Designing a minibinder against a DUF4375 domain-containing protein

The target is a DUF4375 domain-containing protein: MAEVEEVRRRAGLDELHIIWNHAADYGADGEAPEGTPRGIVQLSYLLRFYNSAMGGGLGFAVEVNEPFRLKRAMDAMRYFGLAAHAELVADLVEHDLDGDHAESRQDDLDTLLGPQGEALETAFRVKAAERPADFGLE

The starting binder is: MKEELLKAVELPPEELQQAMIELRPKIRKVLKKIRDKIKKGPTEKLEKLLDDMDHSIFNIEAALNSGDIEKLKKYVKILADQAEEVEK

Co-folded model of the target and the binder:
């Protein structure tokens, strides 16, 4: 029984890893196809912003992401229960996406996310467990 | 910047991942340079380079999260060439 549960746990983690990579590909290359489960679409919006902001910085992220993509990222953060992250992005919008202001918030973002985005990975796993159909898992 | 990125590519997988995290501030500085160049004189060439660097940055961060070392090396090498182009 414990051996079967461990095999099922590993298979579930592999599925989530595959889903995450698909969402990242969609975020890199544009839009998810029509019919993509809601949670995967939301994750792609989140990763579009997160990867720009962590790799290139918030000043870079607000310049290369059009305002509608920032709104999508905020909505995705709320979908995943990342309210503090959404409020940080809302603050950038309130300052007209000024690059210097955005750069001044980088330490706050780094603290909220962790160096490898641990907060995002945790939120994704929690949401996938809550709403597996949103990720094509049931 | 190119030489630092190409040196990082030769590291063992765990060291490469850590090196890329540590290089984020320097990568951000290179991105600031091209952003400043565009503000002074926007051209289609510079704007395309920035977009291409965005794509490379995205995929590097995605590879760090997934542990995909082949993808990480691929895009770090591409970013190295892009960073060199910023300096020209």
């Amino acid at each position: 029984m414990a051996e079967v549960e461990e095999v099922r746990r590993r298979a579930g983690l592999d599925e989530l890893h595959i889903i995450w990579n698909h969402a990242a590909d969609y975020g890199a290359d544009g839009e998810a196809p029509e019919g993509t489960p809601r949670g995967i679409v939301q994750l792609s919006y989140l990763l579009r912003f997160y990867n720009s902001a962590m790799g290139g910085g918030l000043g870079f992220a607000v310049e290369v992401n059009e305002p509608f993509r920032l709104k999508r990222a905020m909505d995705a953060m709320r979908y995943f229960g990342l309210a503090a992250h959404a409020e940080l992005v809302a603050d950038l919008v309130e300052h007209d996406l000024d690059g210097d202001h955005a750069e001044s918030r980088q330490d706050d973002l780094d603290t909220l996310l962790g160096p490898q985005g641990e907060a995002l990975e945790t939120a994704f796993r929690v949401k996938a467990a809550e709403r597996p159909a949103d990720f094509g898992l049931e | 910047m190119k030489e630092e990125l190409l040196k990082a590519v030769e590291l063992p997988p765990e060291e490469l991942q850590q090196a890329m995290i540590e290089l984020r501030p320097k990568i951000r500085k290179v991105l600031k340079k091209i952003r400043d160049k565009i503000k002074k004189g926007p051209t289609e060439k510079l704007e395309k380079l920035l977009d291409d660097m965005d794509h490379s940055i995205f995929n590097i961060e995605a590879a760090l999260n997934s542990g995909d070392i082949e993808k990480l090396k691929k895009y770090v090498k591409i970013l190295a060439d892009q960073a060199e182009e910023v300096e020209k």

All structures and binding effects here come from computed models of the complex, not from measurements.

Problem: What does I27T, in the binder's second helix, do to the starting design?

Solution: It is predicted to be harmless. Isoleucine and threonine both just graze the target's Gly55, so little seems to depend on this side chain. The working design, meaning the best so far, changes only when a substitution comes out ahead, so Ile27 stays.

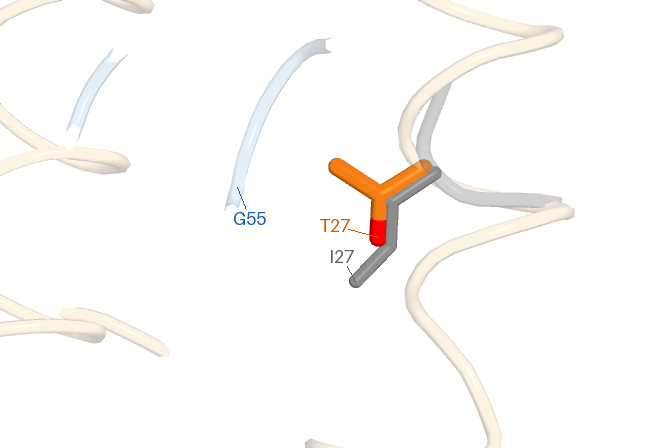
I27T beside target Gly55, with the old side chain in gray, the new one in orange and the target in blue. Here and below, any dashes link polar atoms that lie close in one sampled model; a bond that most other predictions lack is treated as absent in the text.

Problem: How does I57Y, an aromatic substitution in the third helix, fare?

Solution: It comes out behind in the prediction. The binder's Ile57 rests on target Gly55, whereas tyrosine lies against Ser52 and Phe60. The binder shifts, and its Arg28 loses a hydrogen bond to the backbone of target Met54. The ring is probably too large for the original fit.

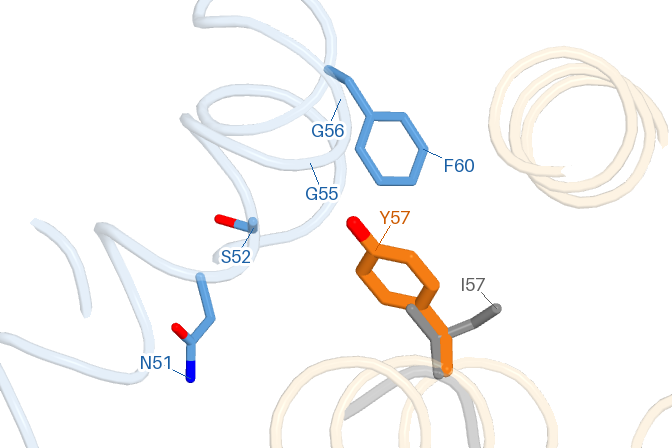
I57Y with target Ser52, Gly55 and Phe60, the old binder laid onto the new pose.

Problem: What happens when N65Q lengthens an amide side chain on the third helix?

Solution: This is predicted to boost binding greatly. The binder's Asn65 only skims the target's Trp20, Asn51 and Gln116. Glutamine hydrogen-bonds to Trp20 and Asn51 and packs against the tryptophan, while the backbone of binder Phe58 also gains a hydrogen bond to target Asn51. The extra carbon apparently brings the amide within reach of its partners. N65Q enters the working design.

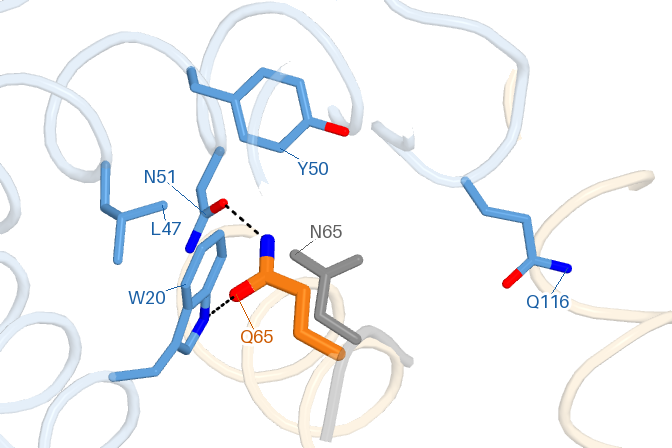
N65Q with target Trp20, Asn51 and Gln116.

Problem: What is the effect of R28L, which trades charge for a hydrophobic group on the second helix?

Solution: The variant falls far behind in the prediction. The binder's Arg28 hydrogen-bonds to the backbone of target Met54 and lies along Gly56, Gly57 and Gln106. Leucine's side chain cannot make that bond, and in a shifted complex it sits against target Phe60 and Glu63. Binder Leu31 loses its packing and Lys32 its salt bridge, so the disturbance spreads along the helix.

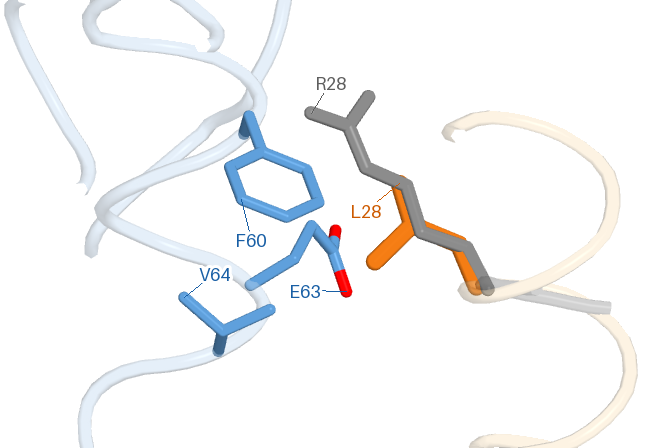
R28L with target Phe60, Glu63 and Val64, the old binder superimposed on the new pose.

Problem: Does trimming a carbon from the second helix with I27V matter?

Solution: The prediction is essentially unchanged. Valine brushes target Gly55 as lightly as isoleucine and threonine do, which suggests a tolerant position at the margin of the interface.

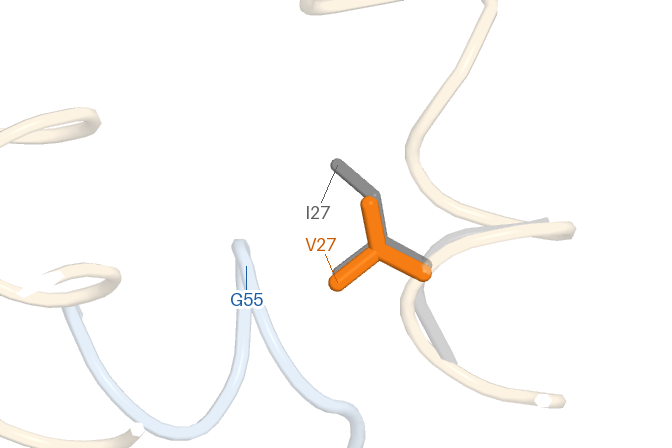
I27V next to target Gly55.

Problem: How does the design respond to R24L, earlier in the second helix?

Solution: It is predicted to diminish binding sharply. The binder's Arg24 leans on target Met54 and hydrogen-bonds to the backbone of Pro115, in a loop. With leucine, the binder cannot be placed reliably on the target. Losing arginine's reach and polar tip is a plausible cause, but there are no trustworthy new contacts to examine.

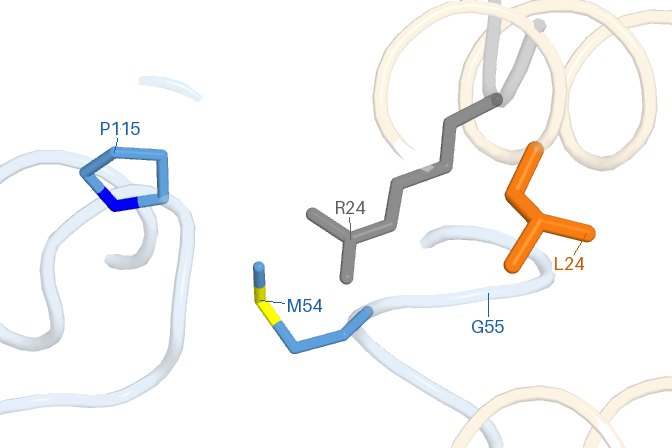
R24L laid onto the earlier design's pose, with target Met54, Gly55 and Pro115.

Problem: What comes of A62Q, which puts a longer polar side chain on the third helix?

Solution: The substitution is predicted to be very harmful. The binder's Ala62 makes only faint contact with target Ala24 and Asn51. Glutamine presses on Ala24, but binder Phe58 loses its backbone hydrogen bond, binder Ile57 leaves target Phe60, and binder Lys71 loses its salt bridge to target Asp25. The added bulk may unsettle the surrounding fit.

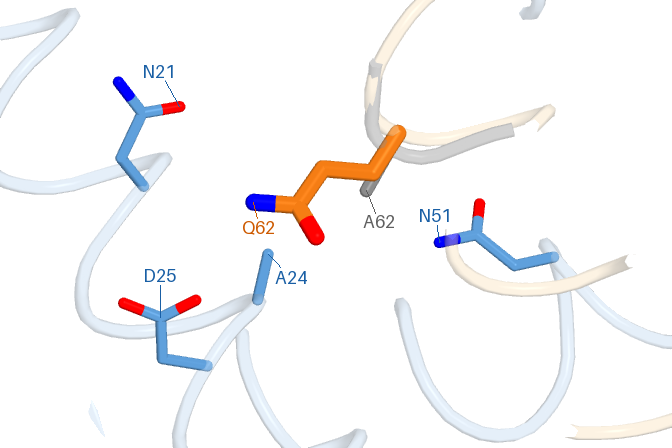
A62Q with target Asn21, Ala24, Asp25 and Asn51.

Problem: And what about a polar ring at the same position, A62H?

Solution: It comes out about level in the prediction. Histidine also presses on target Ala24 and costs binder Lys71 its salt bridge, but it adds a hydrogen bond to target Asn21. That bond may offset the cost of a larger residue. The working design keeps alanine.

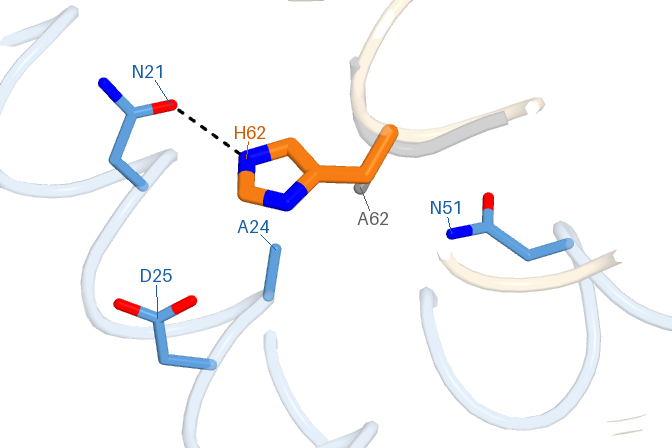
A62H with target Asn21, Ala24, Asp25 and Asn51.

Problem: F58Y adds a hydroxyl to a ring on the third helix. What follows?

Solution: It comes out ahead in the prediction. The binder's Phe58 nestles among target Ala24, Gly27, Ala28, Leu47, Arg48 and Asn51. Tyrosine keeps that packing and hydrogen-bonds to the backbone of Ala24 and Ala28. These bonds seem to outweigh the loss of those from the binder's backbone to target Asn51 and from binder Arg35 to target Gly59. F58Y is carried forward with N65Q.

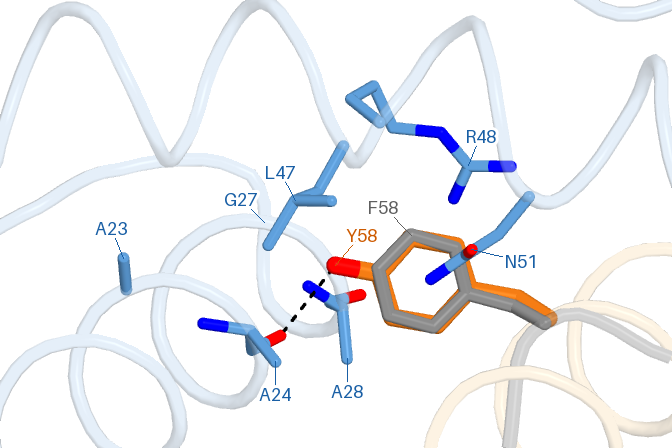
F58Y among target Ala24, Gly27, Ala28, Leu47, Arg48 and Asn51.

Problem: How does R28S, a change to a small polar residue on the second helix, compare?

Solution: It is predicted to be harmless. Arginine's hydrogen bond to the backbone of target Met54 and its packing on Gly56 and Gly57 give way to a serine hydrogen bond to the backbone of Gly56. Bonding to this stretch of backbone may matter more than length or charge. With no clear gain, the binder keeps Arg28.

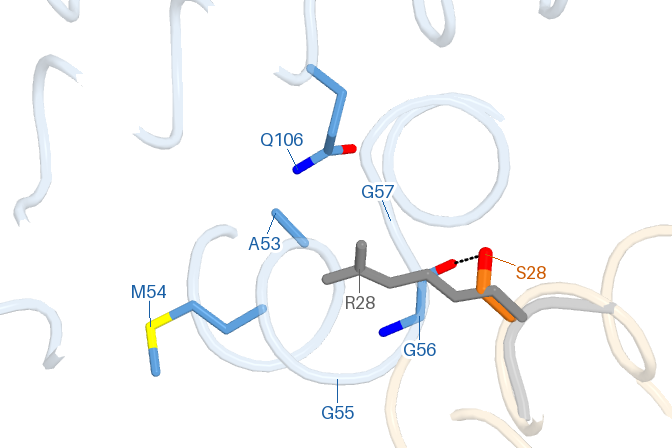
R28S with target Met54, Gly56 and Gly57.

Problem: What does R35T do, farther along the second helix?

Solution: Predicted binding stays about the same. The binder's Arg35 forms salt bridges with target Glu63 and Glu103 and touches Gly59 and Phe60, while threonine merely rests on Glu63. New salt bridges, from binder Arg28 to target Asp110 and binder Lys32 to target Asp100, may compensate. The substitution is not kept.

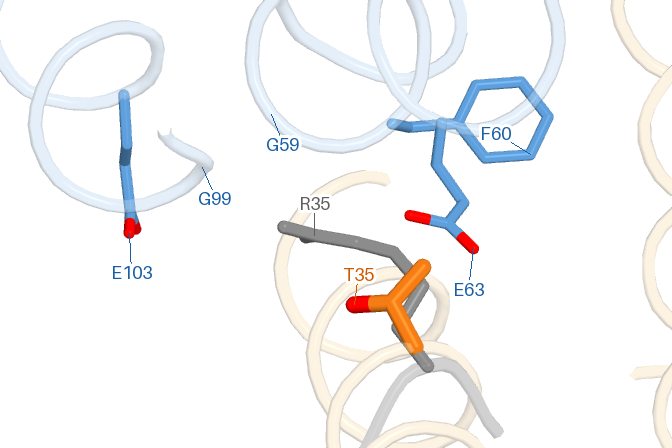
R35T with target Gly59, Phe60, Glu63 and Glu103.

Problem: What if D54Y replaces an acid on the third helix with an aromatic ring?

Solution: This step is predicted to diminish binding. The binder's Asp54 forms a salt bridge with target Arg48, hydrogen-bonds to Ser52 and sits against Phe60 and Val64. Tyrosine touches the same residues but makes neither polar interaction, and packing alone appears to be a poor replacement.

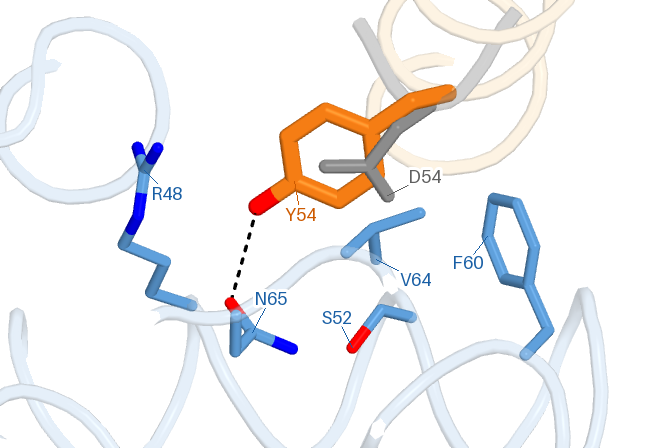
D54Y with target Arg48, Ser52, Phe60 and Val64.

Problem: How does R28L fare now that the working design carries Tyr58?

Solution: Once more it comes out far behind in the prediction. Arginine's hydrogen bond to the backbone of target Met54 is unavailable to leucine, and this time no dependable arrangement of the complex emerges. Since serine is tolerated, the likely trouble is a hydrophobic group facing polar backbone.

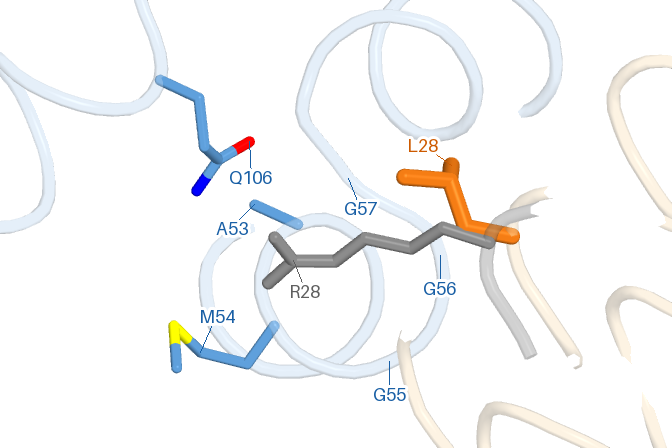
R28L with target Met54, Gly56, Gly57 and Gln106.

Problem: Where does A62L, a larger hydrophobic residue on the third helix, rank?

Solution: It lands far behind in the prediction. Leucine packs against target Ala24, which alanine hardly reaches, but binder Ile57 parts from target Phe60 and binder Tyr58 from target Leu47. As with glutamine, extra bulk without histidine's hydrogen bond seems costly.

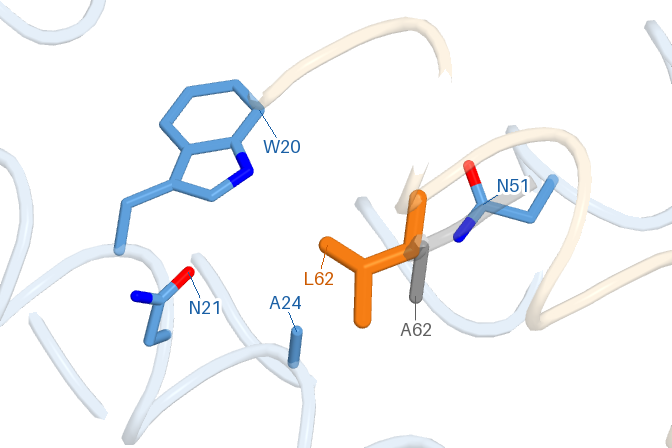
A62L with target Trp20, Asn21, Ala24 and Asn51.

Problem: What does R28Y, which brings both a ring and a hydroxyl to the second helix, do?

Solution: It is predicted to be very harmful. Arginine fits along the target's Met54, Gly56 and Gly57, but the tyrosine variant has no convincing placement. Tyrosine carries a hydroxyl as serine does, yet its rigid ring may be too bulky to present that group to the backbone.

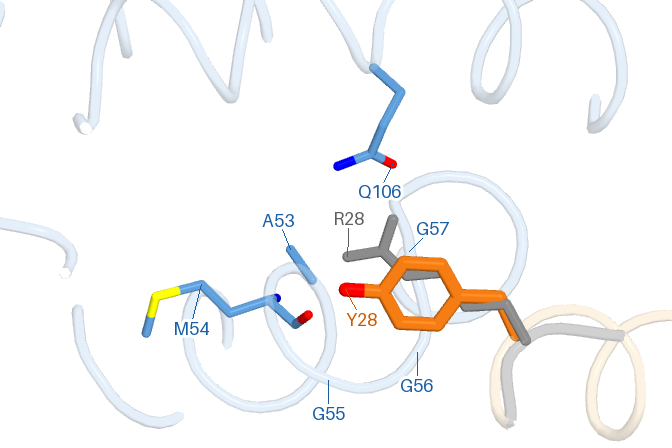
R28Y laid onto the earlier design's pose, with target Met54, Gly56 and Gly57.

Problem: What happens when Y58W enlarges the ring on the third helix?

Solution: A large drop in binding is predicted. Tryptophan retains most of the packing and hydrogen-bonds to the backbone of target Arg48, but it gives up contact with Leu47 and the bonds to Ala24 and Ala28. Binder Lys71 also loses its salt bridge. The pocket seems better shaped for a single ring.

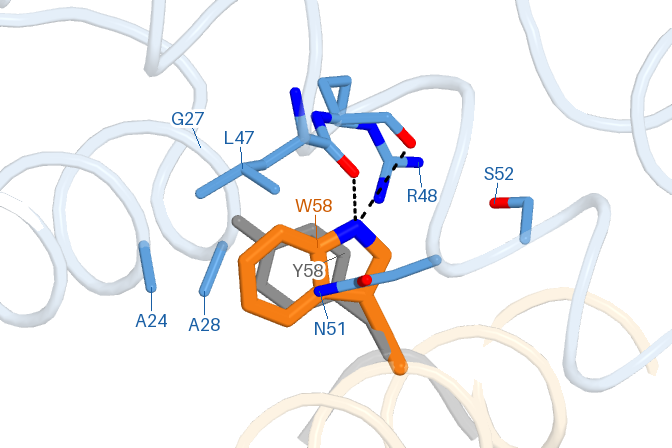
Y58W among target Ala24, Ala28, Leu47, Arg48 and Asn51.

Problem: How does R24I, a branched hydrophobic substitution in the second helix, turn out?

Solution: It is predicted to diminish binding severely, and as with leucine, the binder's position becomes uncertain. In the current working design, Arg24 only brushes target Met54, Gly55 and Pro115, so its contacts do not explain an effect this large.

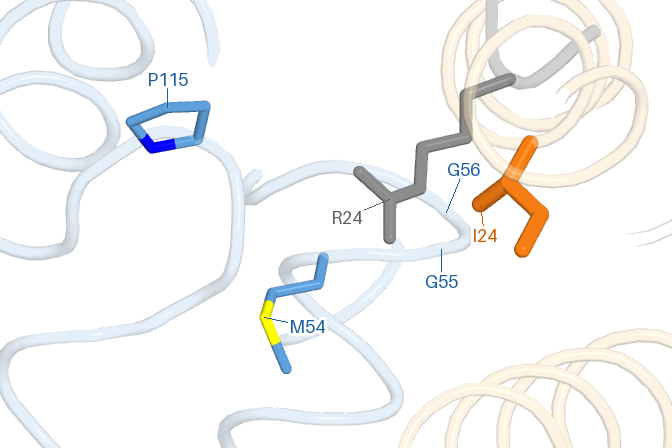
R24I laid onto the earlier design's pose, with target Met54, Gly55 and Pro115.

Problem: What results from L31T, which makes a second-helix side chain smaller and more polar?

Solution: It is predicted to be helpful. Threonine preserves leucine's packing against target Gly56 and Phe60 and adds a hydrogen bond to the Gly56 backbone. Glycine leaves its backbone accessible, which probably suits a short side chain with a hydroxyl. Binder Arg28 and Lys32 also gain salt bridges to target Asp110 and Asp100, respectively. L31T joins the working design.

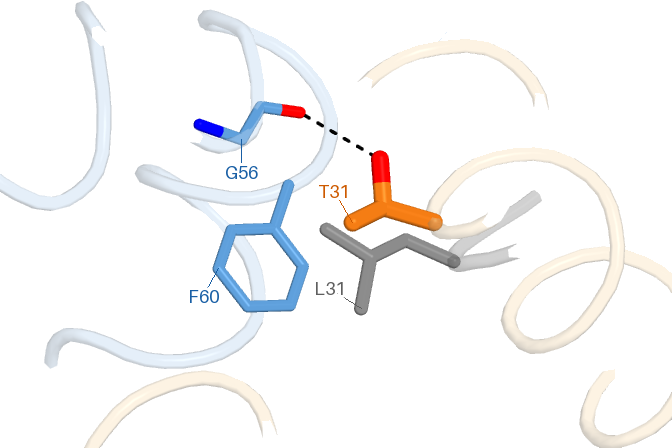
L31T with target Gly56 and Phe60.

Problem: What does a proline in the third helix, D54P, do?

Solution: The variant comes out behind in the prediction. Proline still meets target Phe60 and Val64 but lacks aspartate's salt bridge to Arg48 and hydrogen bond to Ser52. Binder Tyr58 also loses its hold on target Ala24, gaining contacts with the target's Ser52 and Asn65. As with D54Y, the missing polar interactions are a likely cause, and proline may strain the helix too.

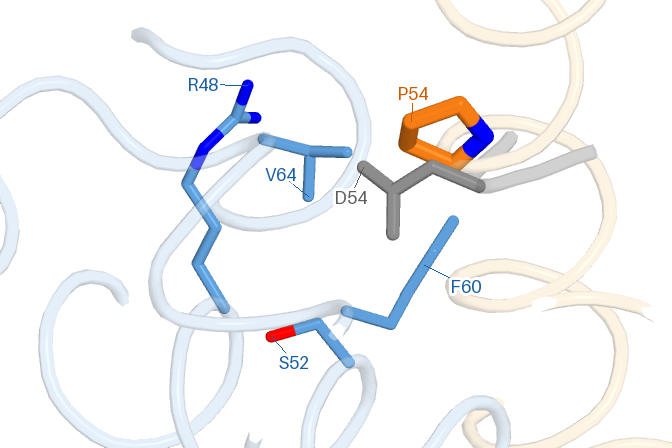
D54P with target Arg48, Ser52, Phe60 and Val64.

The best design in the series combines L31T, F58Y and N65Q. It comes out far ahead of the start in the prediction, with a confidently modelled interface.

Its sequence is: MKEELLKAVELPPEELQQAMIELRPKIRKVTKKIRDKIKKGPTEKLEKLLDDMDHSIYNIEAALQSGDIEKLKKYVKILADQAEEVEK

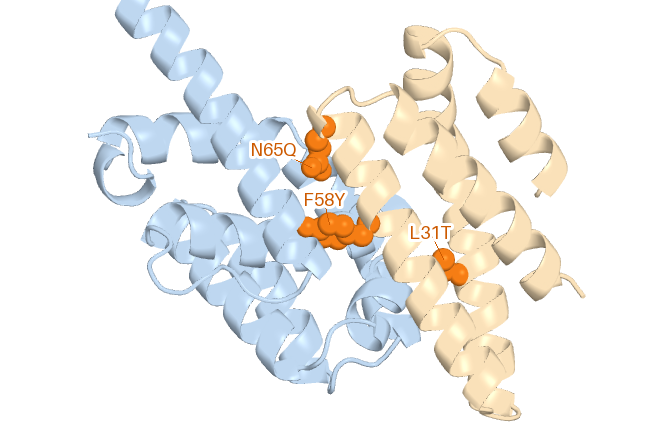
The whole final complex, with the target in pale blue, the binder in pale orange and the side chains changed by L31T, F58Y and N65Q as orange spheres.

For this target, the predictions favor side chains that add hydrogen bonds while preserving the existing packing. On the binder's third helix, that means glutamine at 65 to reach target Trp20 and Asn51, tyrosine at 58 to bond to the backbone of target Ala24 and Ala28, and aspartate at 54 to pair with target Arg48 and Ser52. Binder Leu50, Ile57 and Glu61 supply packing around them.

On the second helix, the predictions favor polar groups facing the target's backbone from Met54 to Gly57: threonine at 31, and arginine or serine at 28. Arginine is strongly preferred to leucine or isoleucine at 24. Binder Lys32 and Arg35 meet the target's acidic residues, although 35 also accepts threonine, and 27 tolerates threonine or valine.

The substitutions to avoid, by these predictions, are branched hydrophobic residues at 24, leucine or tyrosine at 28, tyrosine or proline at 54, and oversized rings at 57 and 58. Position 62 is best left as alanine, with histidine the only larger residue tried that holds level.